The target is a ketoreductase (KR) domain-containing protein from Eurotiomycetidae, possibly just one domain of it: MGGTEDGRKSVLITGCSPGGIGNSLAREFHRNGLRVFATARDAKTIEDLASIGVETLSLTVDDEKSVRQCFEDIKGKLGEKGLDYLVNNA

The starting design is a 91-residue minibinder: MSEKLRRLLEGFDRGNLQGIKEIIIPFDDIKDFEEFSEAIKDLADISKEYKGIISITLLISNEEFIEKAKKYLESKGFKTTRSGSILKFRR

A model of the two together, with the target as the first chain:
């Protein structure tokens, strides 16, 4: 798990349900070496992405508690690096 | 659309993460030009409001829409670059 040695640029993608552009972008960014945080309202709906190694999180954009929790989780994973890209798809 | 993006940016600011540098927005689901135009105006405002954002990248397949967005953003003083269906703009 060498997360602290990770030099990859990071991207958060909202709205990654299968069949949509967000799911496709998550796969493409992952294949190109980015650290992808893919989200859906319920992360269990995007286990297809988890199965290939994409990091998945639940995010309901209209729910302030959900947004806060999601960013706290991401901050815990990234530490001081910060998030490089946001794909606003949801 | 801009309301959801503002909520994400506010959550990010309150979380004290290093600033989001680039935002990518797919636009292919918007068919109505008036809706598209309002979204572009809102994004221009967001770019000026959130200083941590370096650039915004728009994915726009409609040729007429992408050219009109480019001209509008340039008229507001933004620097733009276009590559095919990709339009990037910054202050």
């Amino acid at each position: 798990m060498g997360g602290t040695e990770d030099g990859r640029k990071s991207v958060l993608i909202t709205g990654c349900s299968p069949g949509g552009i967000g799911n496709s972008l998550a796969r493409e960014f992952h294949r190109n070496g980015l650290r992808v945080f893919a989200t859906a309202r319920d992360a269990k709906t995007i286990e297809d992405l988890a199965s290939i190694g994409v990091e998945t999180l639940s995010l309901t954009v209209d729910d302030e508690k959900s947004v806060r929790q999601c960013f706290e989780d991401i901050k815990g994973k990234l530490g001081e690096k910060g998030l490089d890209y946001l794909v606003n798809n949801a | 659309m801009s309301e959801k993006l503002r909520r994400l940016l506010e959550g990010f600011d309150r979380g004290n993460l290093q600033g989001i540098k680039e935002i990518i927005i797919p636009f292919d689901d918007i068919k109505d030009f008036e809706e598209f135009s309002e979204a572009i105006k809102d994004l221009a405002d967001i770019s000026k409001e959130y200083k941590g954002i370096i650039s915004i990248t728009l994915l726009i397949s409609n040729e007429e829409f992408i050219e009109k967005a480019k001209k509008y953003l340039e008229s507001k003083g933004f620097k733009t670059t276009r590559s095919g269906s990709i339009l990037k703009f910054r202050r």

The binder's first helix lies against a largely hydrophobic patch formed by target Val61, Val67, Phe71, Leu83 and Leu86, with charged residues such as Asp62 and Lys75 nearby. A loop then leads into the binder's first strand, which pairs with the target's backbone from Asp84 to Asn88. All structures here are computed, and every shift in binding is a prediction, not a measurement. Each mutant is made from the working design, the best binder so far, and compared with it.

Problem: Binder Ile20, in the loop before the first strand, rests against target Leu83 and Leu86. What does I20V do?

Solution: The mutant is predicted to bind worse and is set aside. Its position on the target is uncertain, so the new contacts are unknown, but valine may be too short to reach both leucines well.

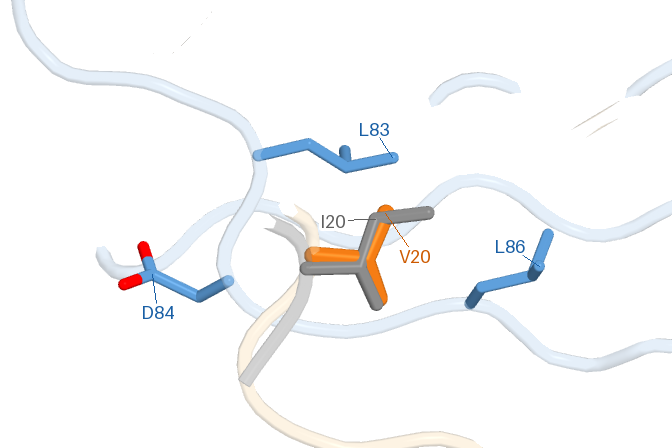
I20V is shown near target Leu83, Asp84 and Leu86, with the old side chain gray, the new one orange and target residues blue. Only one of the repeated predictions is pictured each time, with dashes for its possible hydrogen bonds; the text counts only contacts that most of the models share.

Problem: In the binder's first strand, Ile23 only grazes target Leu86. How does I23F fare?

Solution: Computed binding goes down, so Ile23 stays. No reliable arrangement of the complex emerges. Since isoleucine makes so little target contact, the bulky ring may instead disturb the binder's own packing.

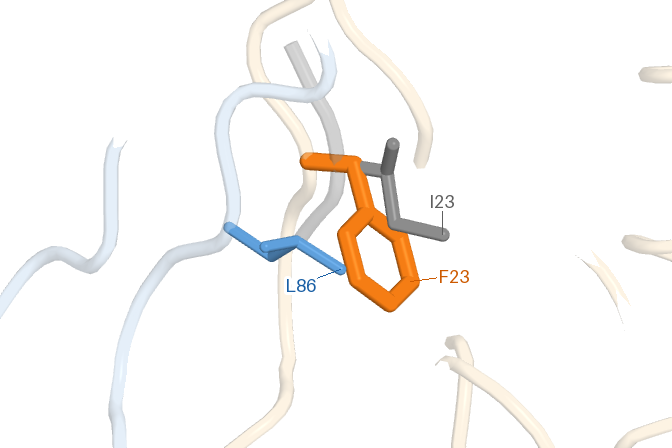
I23F is shown beside target Leu86.

Problem: Farther along that strand, binder Pro26 sits against target Ile21, Val87 and Asn89. What follows from P26N?

Solution: The change is predicted to be damaging and is dropped. The mutant cannot be placed with confidence, though a polar amide plausibly suits this mostly nonpolar spot less well than the proline ring.

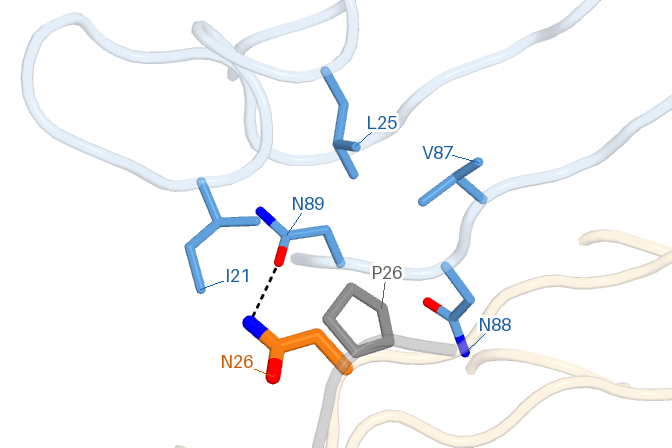
P26N appears with target Ile21, Leu25, Val87, Asn88 and Asn89.

Problem: Binder Asn16, in the loop just after the first helix, brushes target Lys75. What is the effect of N16G?

Solution: Computed binding goes up, and the mutant becomes the working design. Gly16 makes equally faint contact with target Lys75, so contacts do not explain the gain. Glycine can adopt backbone angles that strain other residues, which may ease the turn out of the helix.

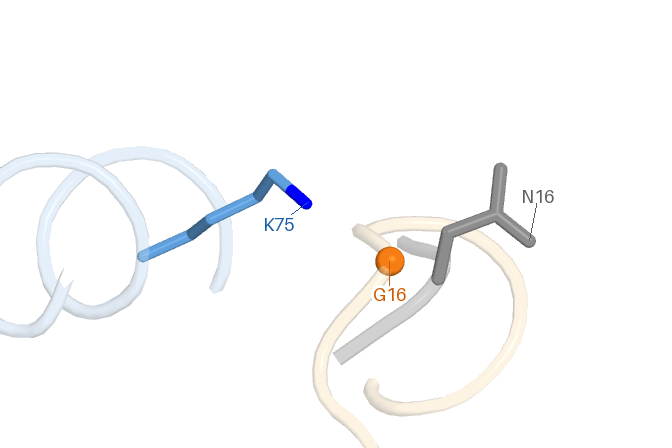
N16G is shown next to target Lys75.

Problem: Binder Glu22, in the first strand, lies against target Tyr85 and shares a backbone hydrogen bond with target Leu86. How does E22I compare?

Solution: It is expected to reduce affinity and is not kept. There is no dependable structure of the complex to interpret. Isoleucine generally suits strands, but this position may prefer glutamate's longer, flexible side chain.

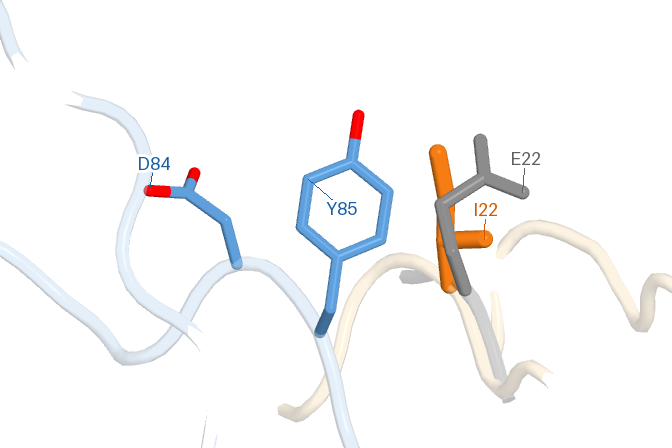
E22I is drawn with target Asp84 and Tyr85.

Problem: Binder Ile25, also in the first strand, has only marginal contact with target Asn88. What happens with I25V?

Solution: This mutant is predicted to bind better and takes over as the working design. Val25 still hardly meets the target, but binder Arg7 gains a salt bridge with target Asp62, and binder Gln18 settles against target Gly82. The benefit may be indirect, through a small adjustment in how the binder sits.

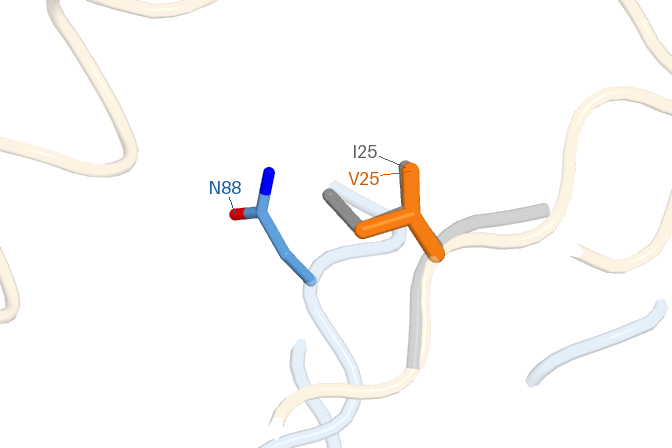
I25V appears beside target Asn88.

Problem: Binder Glu22 still leans on target Tyr85 and pairs with the backbone of target Leu86. What does E22D, which keeps the charge on a shorter side chain, do?

Solution: The change is computed to be unfavorable, so Glu22 remains. Asp22 keeps both contacts and adds a backbone hydrogen bond with target Asp84, and the binder's loop gains contacts too. However, binder Arg7 loses its bonds to target Val61 and Asp62. Charge alone seems insufficient at position 22, and length may matter.

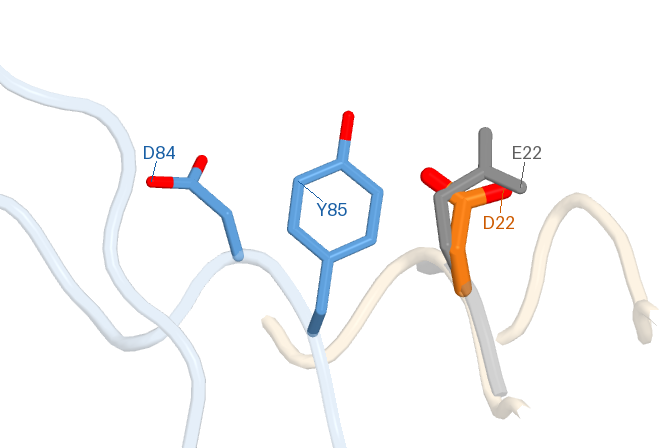
E22D is shown with target Asp84 and Tyr85.

Problem: From the first helix, binder Leu8 nestles among target Val61, Val67, Phe71 and Leu86. How does the isomer swap L8I fare?

Solution: The mutant is predicted to bind worse and is discarded. Of those partners, Ile8 retains only target Leu86. Isoleucine branches closer to the backbone, which probably keeps it from filling the space that leucine reaches.

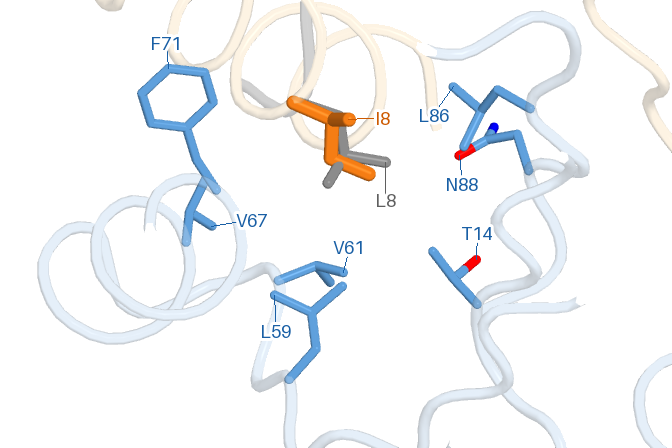
L8I is shown among target Thr14, Leu59, Val61, Val67, Phe71, Leu86 and Asn88.

Problem: In the loop, binder Gln18 touches target Gly82 and hydrogen bonds to the backbone of target Glu80. In the strand, binder Ile24 contacts target Val87 and pairs with the backbone of target Leu86 and Asn88. What do Q18E and I24L do together?

Solution: Computed binding goes down sharply, and neither change is kept. Leu24 preserves the strand contacts, whereas Glu18 loses the hydrogen bond and only skims target Gly82 and Leu83. Glutamate's inability to donate that bond is a plausible cause, but the two changes cannot be judged separately.

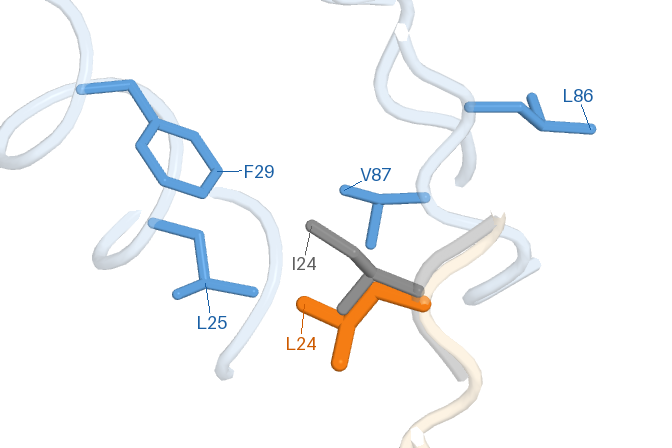
I24L is drawn with target Leu25, Phe29, Leu86 and Val87.

Problem: Binder Phe12, in the first helix, presses against target Phe71 and Leu83. What comes of F12M?

Solution: The change is predicted to be advantageous and joins the working design. Met12 keeps only target Phe71, but binder Ile20 now meets target Tyr85 and binder Leu59 meets target Leu25, while some other contacts lapse. A flexible side chain in place of a rigid ring may let the rest of the interface seat better.

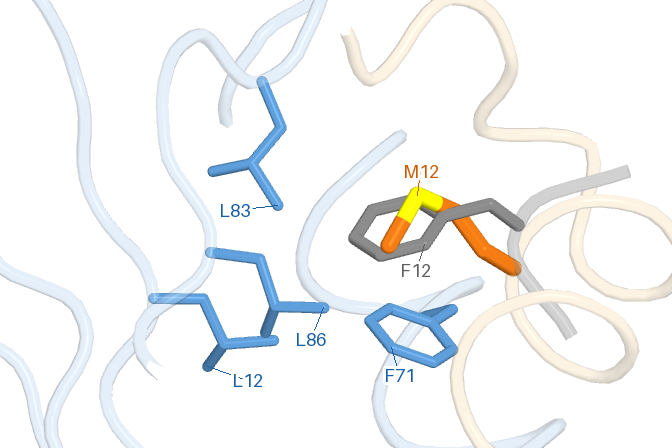
F12M appears with target Leu12, Phe71, Leu83 and Leu86.

Problem: On the same helix, binder Arg14 forms a salt bridge with target Glu64 and lies near the like charge of target Arg68. How does R14N compare?

Solution: It is predicted to be tolerated, with binding about the same, and the working design keeps Arg14. Asn14 makes only glancing contact with target Arg68 and Glu72. Losing an attraction and a repulsion together may roughly cancel out.

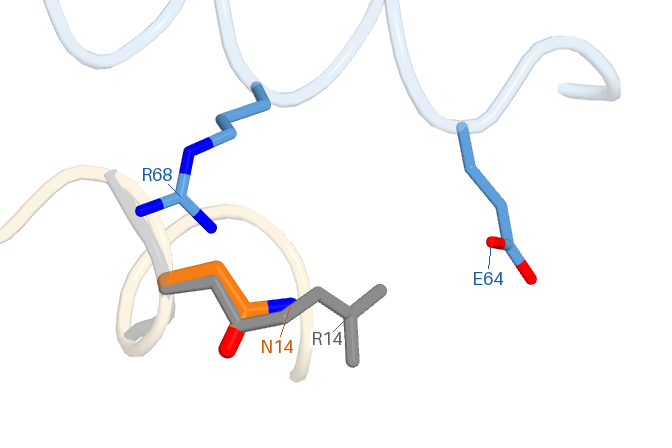
R14N is shown near target Glu64 and Arg68.

Problem: In the first strand, binder Pro26 still contacts target Ile21, Val87 and Asn89. What is the effect of P26A?

Solution: The change is expected to reduce affinity, so proline stays. Ala26 reaches only target Ile21. Taken with P26N, this suggests that the shape of the ring matters, and a small nonpolar group is not enough.

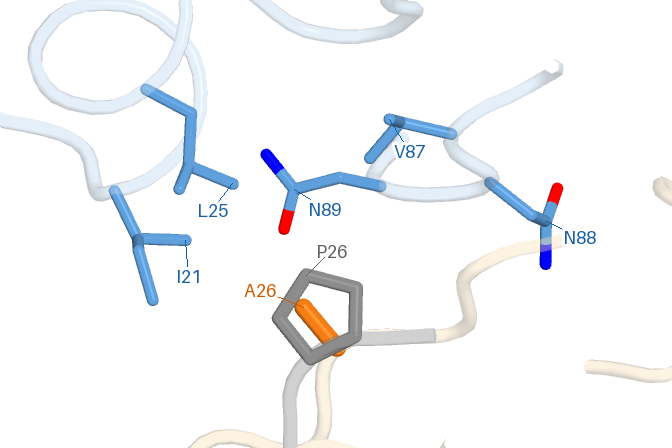
P26A is drawn with target Ile21, Leu25, Val87, Asn88 and Asn89.

Problem: Binder Gly15, at the end of the first helix, lightly touches target Arg68, Phe71, Glu72 and Lys75. What happens with G15P?

Solution: The mutant is predicted to bind far worse and is rejected. The backbone of Pro15 hydrogen bonds to target Lys75, while binder Leu8 loses contact with target Thr14. Proline lacks the amide hydrogen that helical bonding needs, so it probably distorts the end of the helix.

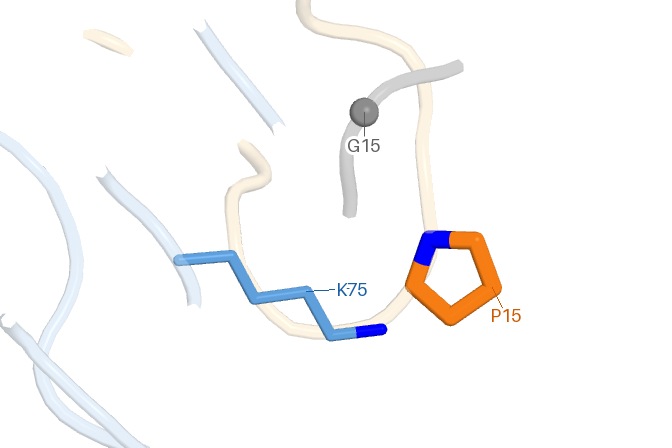
G15P is shown near target Lys75, with the old binder superimposed on the new pose.

Problem: Binder Leu59, in the second strand, rests on target Leu25. What does L59E do?

Solution: Computed binding goes down steeply, and the leucine is retained. Glu59 finds no lasting contact with the target, and binder Pro26 parts from target Ile21. A carboxylate is costly to strip of water, which likely makes it a poor match for this nonpolar surface.

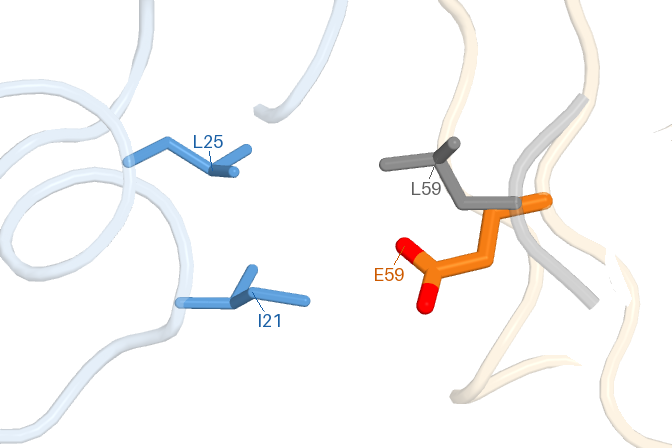
L59E appears with target Ile21 and Leu25.

Problem: In the working design, the backbone of binder Gly16 hydrogen bonds from the loop to target Lys75. How does G16D fare?

Solution: It is computed to be strongly unfavorable, so Gly16 stays. Asp16 keeps the hydrogen bond and even adds a salt bridge with target Lys75, so its own contacts do not explain the loss. Strain in the turn may outweigh the new charge pair.

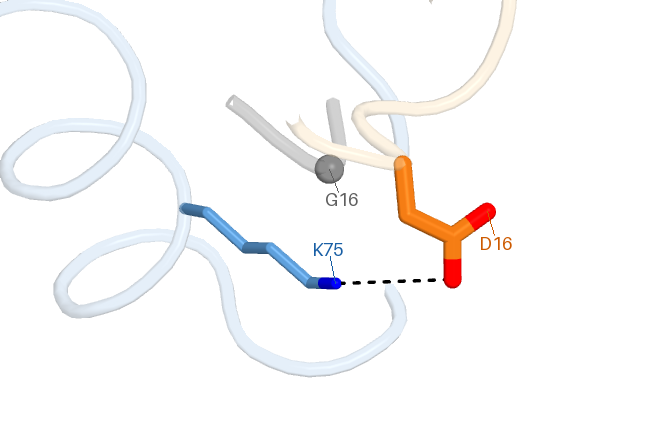
G16D is shown beside target Lys75.

Problem: In the first helix, binder Gly11 grazes target Val67, Arg68 and Phe71, and binder Gly15 grazes target Arg68, Phe71, Glu72 and Lys75. What do G11M and G15V do together?

Solution: The pair is expected to enhance affinity, and both changes enter the working design. Met11 lies across target Glu64, Val67, Arg68 and Phe71. Val15 meets target Phe71 and Glu72, with a backbone hydrogen bond to target Lys75. Binder Lys4 also gains a salt bridge with target Asp62, although contacts with target Val61 are lost. The new side chains probably fill space between the helices, but neither can be credited alone.

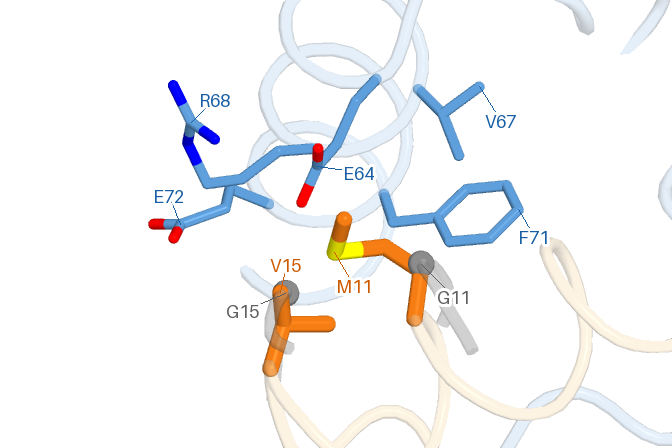
G11M and G15V are drawn with target Glu64, Val67, Arg68, Phe71 and Glu72.

Problem: In the loop, binder Gly16 now has only faint contact with target Lys75. What follows from G16S?

Solution: The change is predicted to be highly damaging and is dropped. Ser16 has no consistent partner, and the binder shifts on the target. Its helix makes some new contacts, but binder Lys4, Leu5 and Leu8 lose target Asp62, Asn88 and Val67, respectively. With asparagine, aspartate and serine all trailing glycine, the turn seems to prefer no side chain.

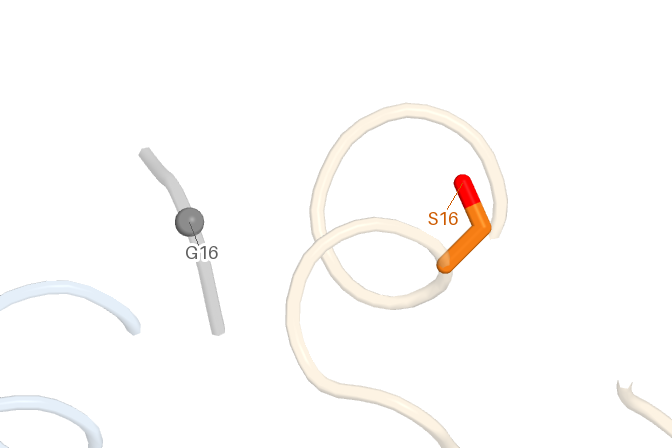
G16S is shown with the old binder overlaid on the new pose and no target residue near enough to draw.

The best design overall carries G11M, F12M, G15V, N16G and I25V: MSEKLRRLLEMMDRVGLQGIKEIIVPFDDIKDFEEFSEAIKDLADISKEYKGIISITLLISNEEFIEKAKKYLESKGFKTTRSGSILKFRR

It is predicted to bind far better than the starting design, and its interface is modelled with confidence.

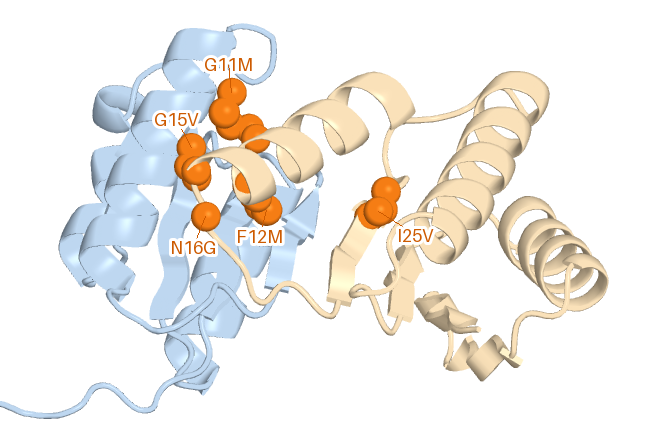
The final complex is shown with the target pale blue, the binder pale orange and side chains that differ from the start as orange spheres.

Against this target, the predictions favor a binder helix that covers the patch around target Val67 and Phe71 with nonpolar side chains. That means leucine at binder position 8, flexible methionine at 12, and the jointly introduced Met11 and Val15. At the rim, binder Lys4 and Arg14 pair with target Asp62 and Glu64, though the arginine appears replaceable. In the binder's loop, they favor glycine at 16, followed by Leu17 and Ile20 against target Leu83 and its neighbors.

They also favor a binder strand that pairs with the backbone of target Leu86 and Asn88. Along it, binder Glu22 lies on target Tyr85, binder Ile24 on target Phe29 and Val87, and binder Pro26 on target Ile21, Val87 and Asn89. Valine is preferred to isoleucine at binder position 25, and nonpolar binder Leu59 covers target Leu25.

In the binder, the predictions argue most strongly against proline at 15, aspartate or serine at 16, glutamate at 59, and Q18E combined with I24L. They also disfavor isoleucine at 8 or 22, shorter side chains at 20 or 22, phenylalanine at 23, and loss of the ring at 26. Side-chain shape and backbone fit appear to be better guides here than an added salt bridge or hydrogen bond.